# Fitting a nanobody around a proline

A proline sits in an exposed loop between two glutamates, offering a small greasy ring amid negative charge. It belongs to our target, the PTS glucose/sucrose transporter subunit IIB from Lactobacillus.

Target: MNSNYQEVAKKILVAVGGAENIDEVFNCIARLRFYLKDSNKINYQELELIPEVSESKFEDGQLQILLGQDVEKYYQVLINLMKQTDANRGVKKMSKADEKKKTS

Starting nanobody: QVQLQESGGGSVQAGGSLTLSCAASGYTEGIEKMGWFRQAPGKENEGVAAIRTGDGTTTYADSVKGRFTISRDNAKDTVYLRMNSLKPEDTAIYYCASLTRTPSGRITENYWGQGTQVTVSS

A model of the two together, with the target as the first chain:
């Protein structure tokens, strides 16, 4: 029905194997670019069924998803979803010092 | 600009068949992908099937493989979704969407139809 950045970013996140499968994500020009822990978890079928995805390809260990001029908006939403996922699992990816303060 | 108009929705009994049509008009030469998407009440939009205009490659959601077939009539700029062996869980509003490259060729844009209701009674 609509071009919902939240909905599209959620579908992309699932299609790449979830937040736990992402080592690094960034955007360049019109593409989201992913370095993933396990590239076998990429669901290209699900990516193709996202109407906003113009192209998906894997080159030199990097998954690239072409989204066009709104890529920064998709990136921002994706990052927020990844932060929410980390919080729900109790993972503090952005605060390495906090993880090292734990007694054990 | 691309305009998309769906038709062919309706009510059927489980096990029945329907064929949806999506007629594209306007700047249709820029269309690179067309697809069908559905939204059931209280659920998120789900991609159902897609077809690429260049090489005709089709893609289907696992939930509809073997039951649904997407096809395209290039002469009429029309995409079809033939739905067989329909189940109550296929009940949804079905939307047609296109991925269309602008005349400059630099970017793509998405266009959506208004939706057509499919209701499958058990």
């Amino acid at each position: 029905m609509n071009s919902n950045y939240q909905e599209v970013a959620k579908k992309i996140l699932v299609a790449v194997g979830g937040a736990e499968n992402i080592d690094e994500v960034f955007n360049c020009i019109a593409r989201l670019r992913f370095y993933l822990k396990d590239s076998n978890k990429i669901n290209y079928q699900e990516l193709e069924l996202i109407p906003e995805v113009s192209e998906s390809k894997f080159e030199d260990g990097q998954l690239q998803i072409l989204l066009g001029q709104d890529v920064e908006k998709y990136y921002q939403v994706l990052i927020n979803l990844m932060k929410q996922t980390d919080a729900n699992r109790g993972v503090k990816k952005m605060s390495k010092a906090d993880e090292k303060k734990k007694t054990s | 600009q691309v305009q998309l108009q769906e038709s062919g929705g309706g009510s059927v009994q489980a096990g029945g068949s329907l064929t949806l049509s999506c007629a594209a008009s306007g700047y249709t030469e820029g269309i690179e992908k067309m697809g069908w998407f559905r939204q059931a009440p209280g659920k998120e939009n789900e991609g159902v099937a897609a077809i690429r205009t260049g090489d005709g490659t089709t893609t289907y959601a696992d939930s509809v493989k073997g039951r649904f077939t997407i096809s395209r009539d290039n002469a009429k700029d029309t995409v079809y979704l033939r739905m067989n062996s329909l189940k109550p869980e296929d009940t949804a509003i079905y939307y047609c969407a296109s991925l269309t490259r602008t005349p400059s060729g630099r970017i793509t844009e998405n266009y959506w139809g208004q939706g057509t209701q499919v209701t499958v009674s058990s």

All structures and outcomes here are computed, and none has been confirmed by experiment. Numbering runs sequentially along each chain, not by an antibody scheme.

The nanobody's framework residues F37 and W112 rest against that proline, the target's P51. Each variant mutates the nanobody and is compared with the working design, the best one so far.

## 1. L99→K

Problem: L99, in CDR3, leans on target S54. Would you keep L99→K or drop it?

Solution: Drop it; predicted binding suffers badly. No reliable pose emerges, perhaps because a charge is costly in this partly greasy spot.

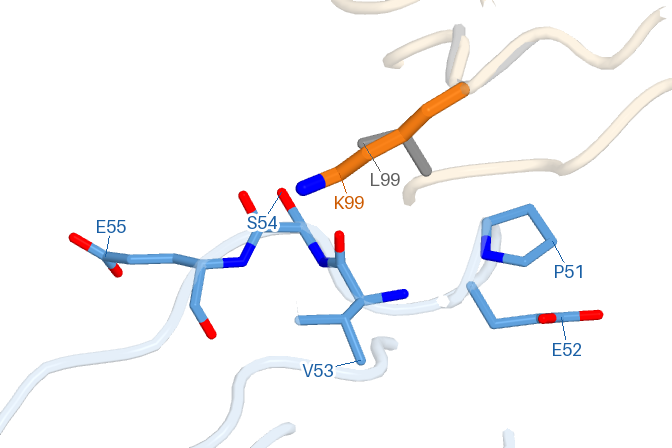
L99→K overlaid on the earlier pose near P51–E55, with the old side chain gray, the new one orange and target residues blue. Here and below, any dashes link polar atoms that lie close in one sampled model; some don't hold up in repeat predictions, and the text doesn't count them.

## 2. R52→S

Problem: R52, in CDR2, forms a salt bridge with target E48 and hydrogen-bonds to the target's S54 backbone. Does R52→S strengthen predicted binding?

Solution: No, it weakens sharply, and the model finds no convincing complex. Short, neutral serine probably replaces neither link.

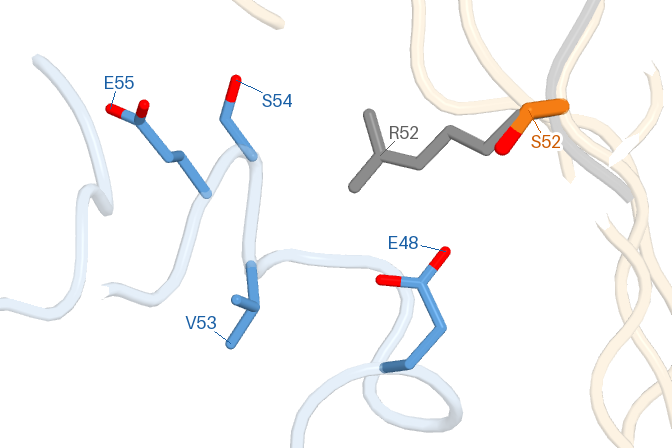
R52→S overlaid on the earlier pose near target E48 and S54.

## 3. G105→R

Problem: G105, in CDR3, has no consistent contact with the target. Does G105→R leave predicted binding better or worse?

Solution: Much better, so it joins the working design. The arginine makes no lasting contact either, but the nanobody's E32 now hydrogen-bonds to target S54, and its T108 to target L67 and Q69. Replacing flexible glycine may help settle the loop.

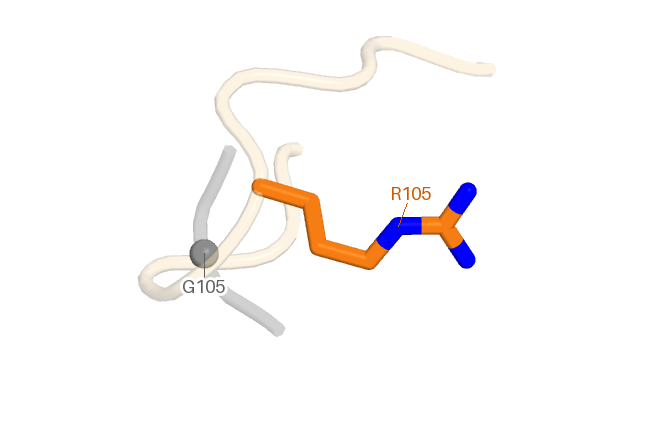
G105→R with the earlier binder overlaid on the variant's pose and no target residue close enough to draw.

## 4. K33→D + T59→F

Problem: K33, in CDR1, hydrogen-bonds to the backbone of target E48, I50 and V53, which T59 in CDR2 complements by touching target Q45, E48 and L49. Does K33→D + T59→F loosen the predicted hold?

Solution: Yes, greatly, leaving no trustworthy pose. Aspartate cannot donate lysine's hydrogen bonds and phenylalanine may crowd the helix, but either could be responsible.

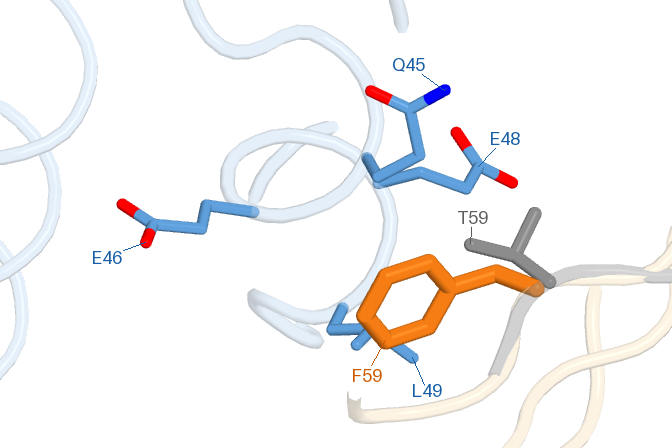
T59→F overlaid on the earlier pose near target Q45, E48 and L49.

## 5. L99→W + N110→I

Problem: In CDR3, L99 touches target S54, while N110 hydrogen-bonds to the target's P51 backbone and rests on its E52. How does L99→W + N110→I compare with the working design?

Solution: It is predicted to do far worse, with no dependable placement. Tryptophan's bulk, the loss of asparagine's amide, or both could explain it.

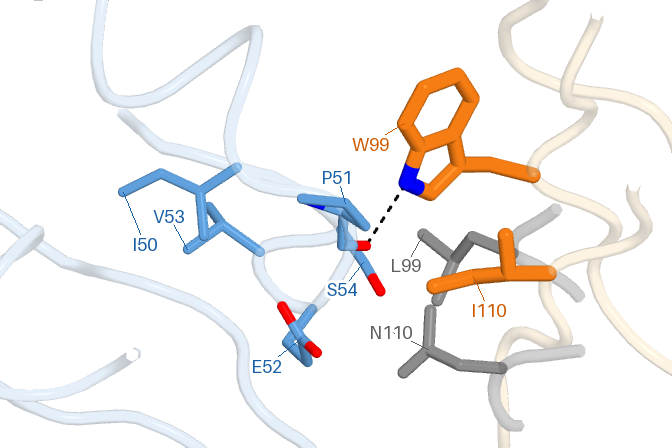
L99→W + N110→I beside target I50–S54.

## 6. T108→V

Problem: T108, in CDR3, lies against target G68 and hydrogen-bonds to target L67 and Q69. Is T108→V predicted to be affinity-enhancing, affinity-reducing or neutral?

Solution: Affinity-reducing, in the model. Valine touches target S54 instead, and both hydrogen bonds disappear. The two side chains are similar in shape, so threonine's hydroxyl probably anchors this stretch.

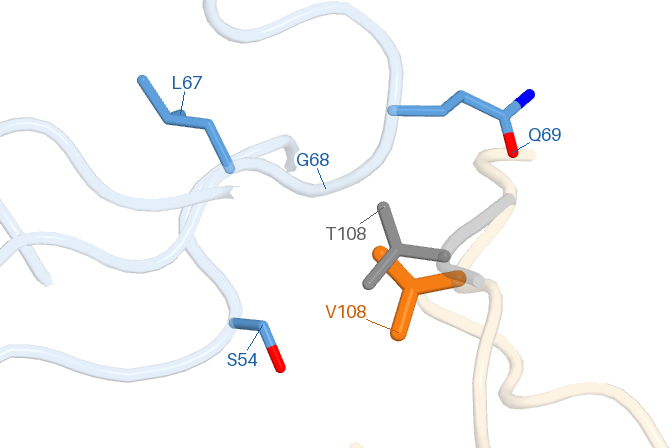
T108→V near target S54 and L67–Q69.

## 7. N110→D

Problem: N110 bonds to the target's P51 backbone beside its E52. Is N110→D one to keep?

Solution: Drop it; predicted binding falls steeply and the pose becomes uncertain. Aspartate likely loses the hydrogen bond for want of a donor, while putting negative charge beside a glutamate.

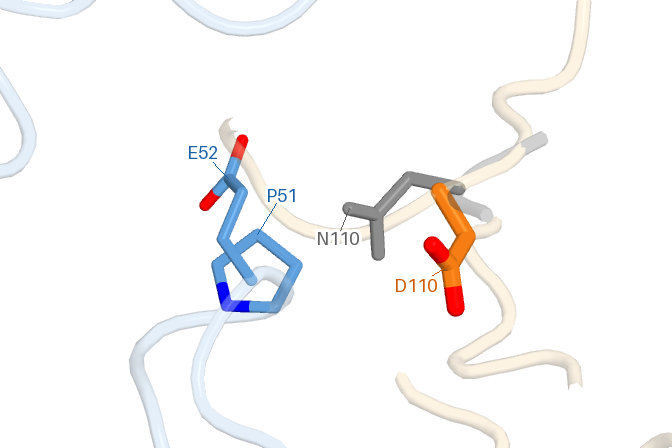
N110→D overlaid on the earlier pose near target P51 and E52.

## 8. A50→V

Problem: A50, in CDR2, only grazes target E48 and L49. Does A50→V bring stronger predicted binding?

Solution: Yes, and it enters the working design. Valine nestles against both residues, apparently filling a small gap. The nanobody's R101 and R106 also gain hydrogen bonds to target S54 and Q69 respectively, though its E44 loses a salt bridge to target K10.

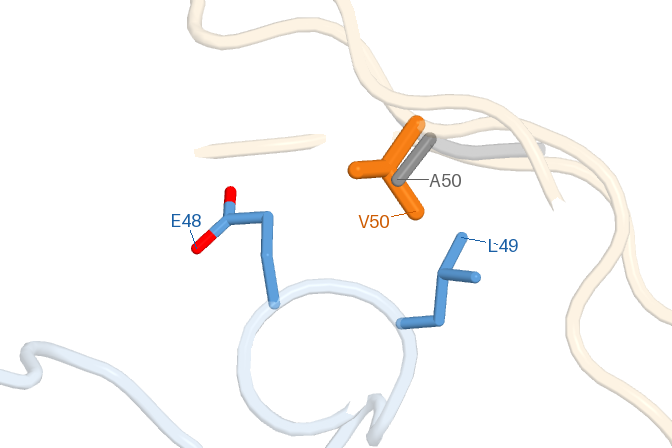
A50→V beside target E48 and L49.

## 9. T59→L

Problem: T59 sits against target Q45, E48 and L49. Is predicted binding better or worse with T59→L?

Solution: Much worse, with no credible docking. Leucine is larger and lacks a hydroxyl, so it may fit this helical surface poorly.

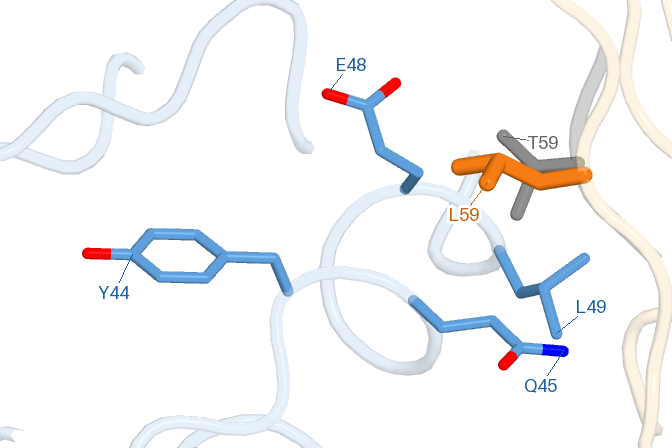
T59→L near target Y44, Q45, E48 and L49.

## 10. R101→T + R106→E

Problem: In CDR3, R101 hydrogen-bonds to target S54 and touches target L66. R106 touches target I29 and pairs backbones with target Q69. Does R101→T + R106→E reduce the predicted hold?

Solution: No, the modelled hold becomes firmer, and both carry forward. T101 keeps the S54 bond, E106 keeps both contacts, and the nanobody's R105 now reaches L66. Less positive charge may suit a loop near target R31, though neither mutation can be credited alone.

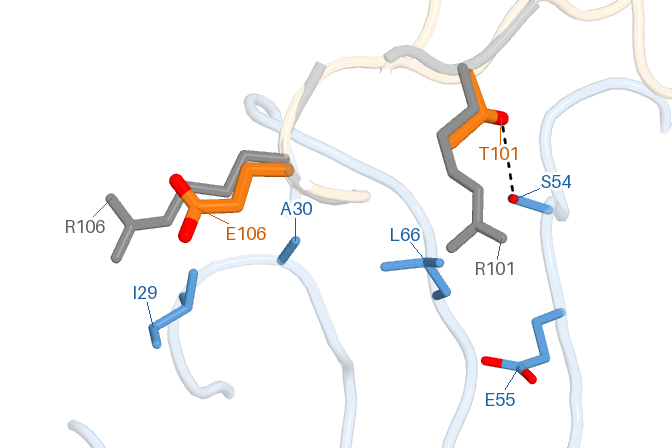
R101→T + R106→E near target I29, S54, E55 and L66.

## 11. R105→Y

Problem: R105 now forms a salt bridge with target E55, bonds to S54 and touches L66, but lies near the target's positive R31. How does R105→Y compare?

Solution: It is predicted to roughly match the working design, which keeps arginine. Tyrosine makes no persistent contact, and the nanobody's E106 leaves target I29. Perhaps repulsion offsets arginine's contacts, or what matters most is not having glycine here.

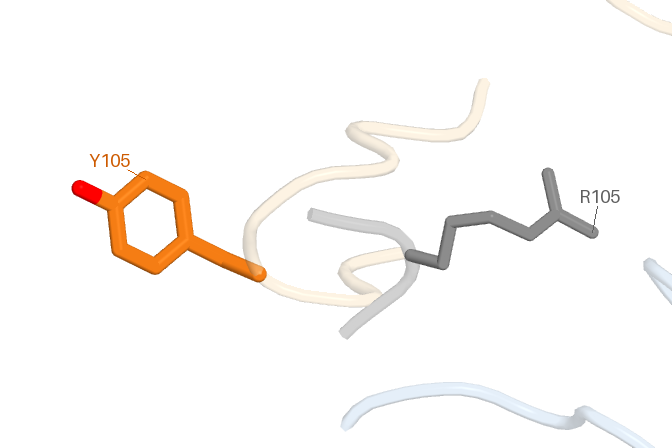
R105→Y with the earlier binder overlaid on the variant's pose and no target residue close enough to draw.

## 12. V50→H + T108→Y

Problem: V50 fits against target E48 and L49, and T108 holds target L67–Q69. Is V50→H + T108→Y expected to enhance affinity, reduce it or neither?

Solution: Predicted affinity is strongly reduced, and no clear pose forms. Both positions trade a compact side chain for a ring, and either might be overfilled.

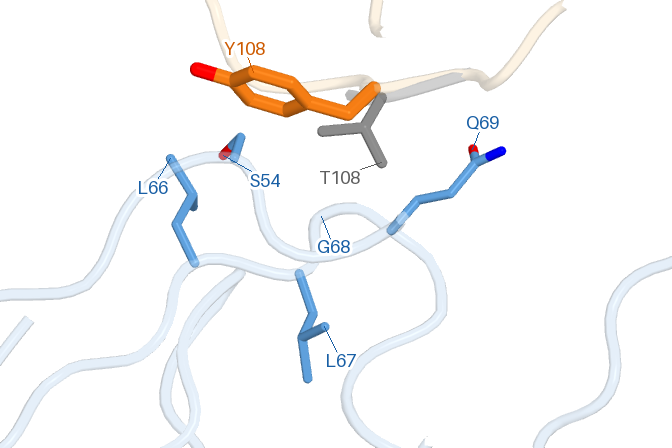
T108→Y near target S54 and L66–Q69.

## 13. T59→K

Problem: T59's target neighbours are Q45, L49 and the acidic E48. Would you keep T59→K?

Solution: Drop it; computed binding suffers severely, with no reliable arrangement. Despite the nearby acid, lysine fares like leucine, suggesting that room is limited.

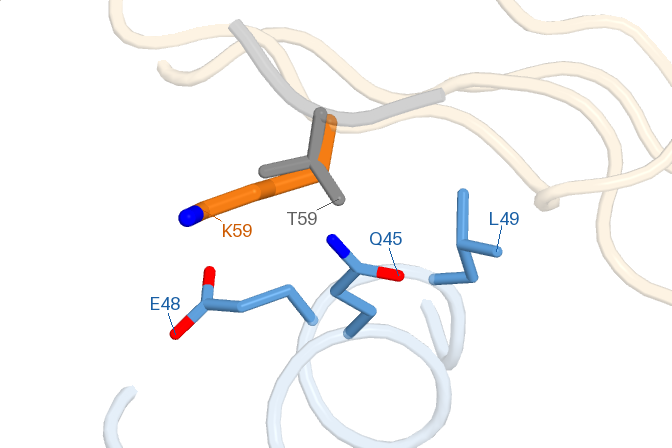
T59→K beside target Q45, E48 and L49.

## 14. V50→T + L99→T

Problem: V50 contacts target E48 and L49, and L99 contacts target S54. Does V50→T + L99→T strengthen predicted binding?

Solution: No, it weakens. T50 retains only L49, while T99 keeps S54 and adds a hydrogen bond to the target's P51 backbone. The nanobody's E32 and K33 lose contacts with S54 and P51 respectively. One or both mutated positions probably prefer a nonpolar side chain.

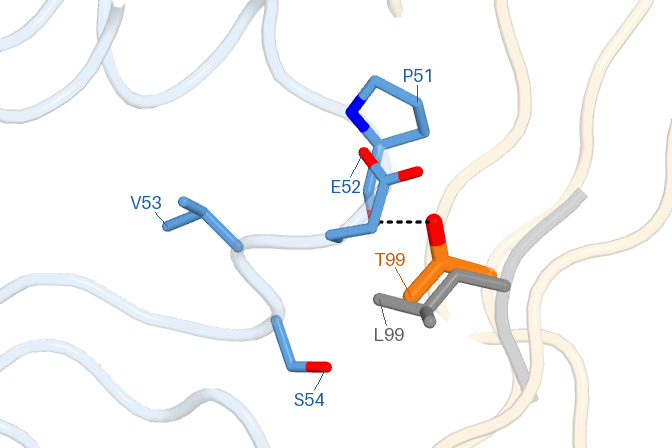
L99→T beside target P51–S54.

## 15. I107→R

Problem: I107, in CDR3, just brushes target Q69. Does I107→R leave predicted binding better or worse?

Solution: Neither; it looks about equal, so isoleucine stays. Arginine also only skims Q69, suggesting a peripheral position. The nanobody's R105 gains a bond to the target's S54 backbone, without evident benefit.

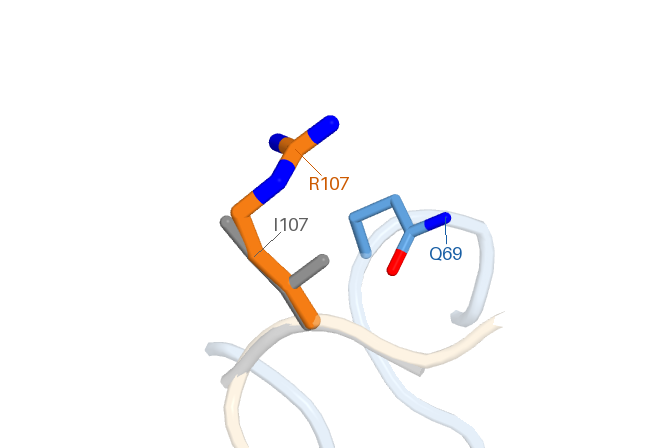
I107→R beside target Q69.

## 16. L99→F

Problem: L99 still rests on target S54. Does L99→F weaken the predicted hold?

Solution: Yes, substantially. Phenylalanine contacts target P51 instead, and the nanobody's N110 loses its bond to that proline's backbone. The ring may displace its neighbour, so greasiness alone seems insufficient.

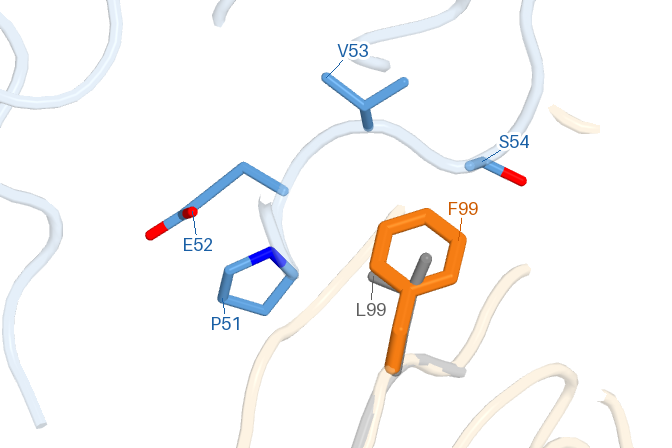
L99→F beside target P51–S54.

## What this target wants

The best design carries A50→V + R101→T + G105→R + R106→E. It has a confidently modelled interface and is predicted to bind far better than the start.

Final nanobody: QVQLQESGGGSVQAGGSLTLSCAASGYTEGIEKMGWFRQAPGKENEGVAVIRTGDGTTTYADSVKGRFTISRDNAKDTVYLRMNSLKPEDTAIYYCASLTTTPSREITENYWGQGTQVTVSS

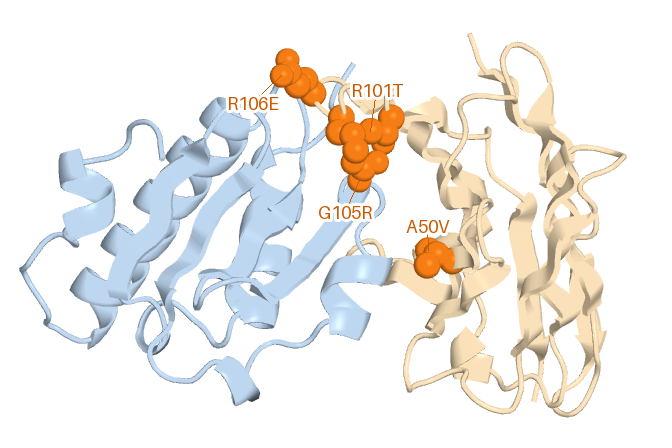
The final complex, with the target pale blue, the nanobody pale orange and side chains that differ from the start as orange spheres.

The predictions favor hydrogen-bond donors facing the target's exposed backbone: the nanobody's R52, T108 and N110, and probably K33, which is never mutated alone. Its aromatic F37 and W112 rest on target P51, although their importance is untested.

Packing positions on the nanobody appear to need a close fit: valine at 50, threonine at 59 and leucine at 99. CDR3 seems to do better without glycine at 105, and with T101 and E106 together, while 107 tolerates either isoleucine or arginine.

The predictions argue against larger side chains at 59, rings or lysine at 99, and removing the donors at 52, 108 or 110. Negative charge at 110, beside the target's E52, looks especially unwelcome.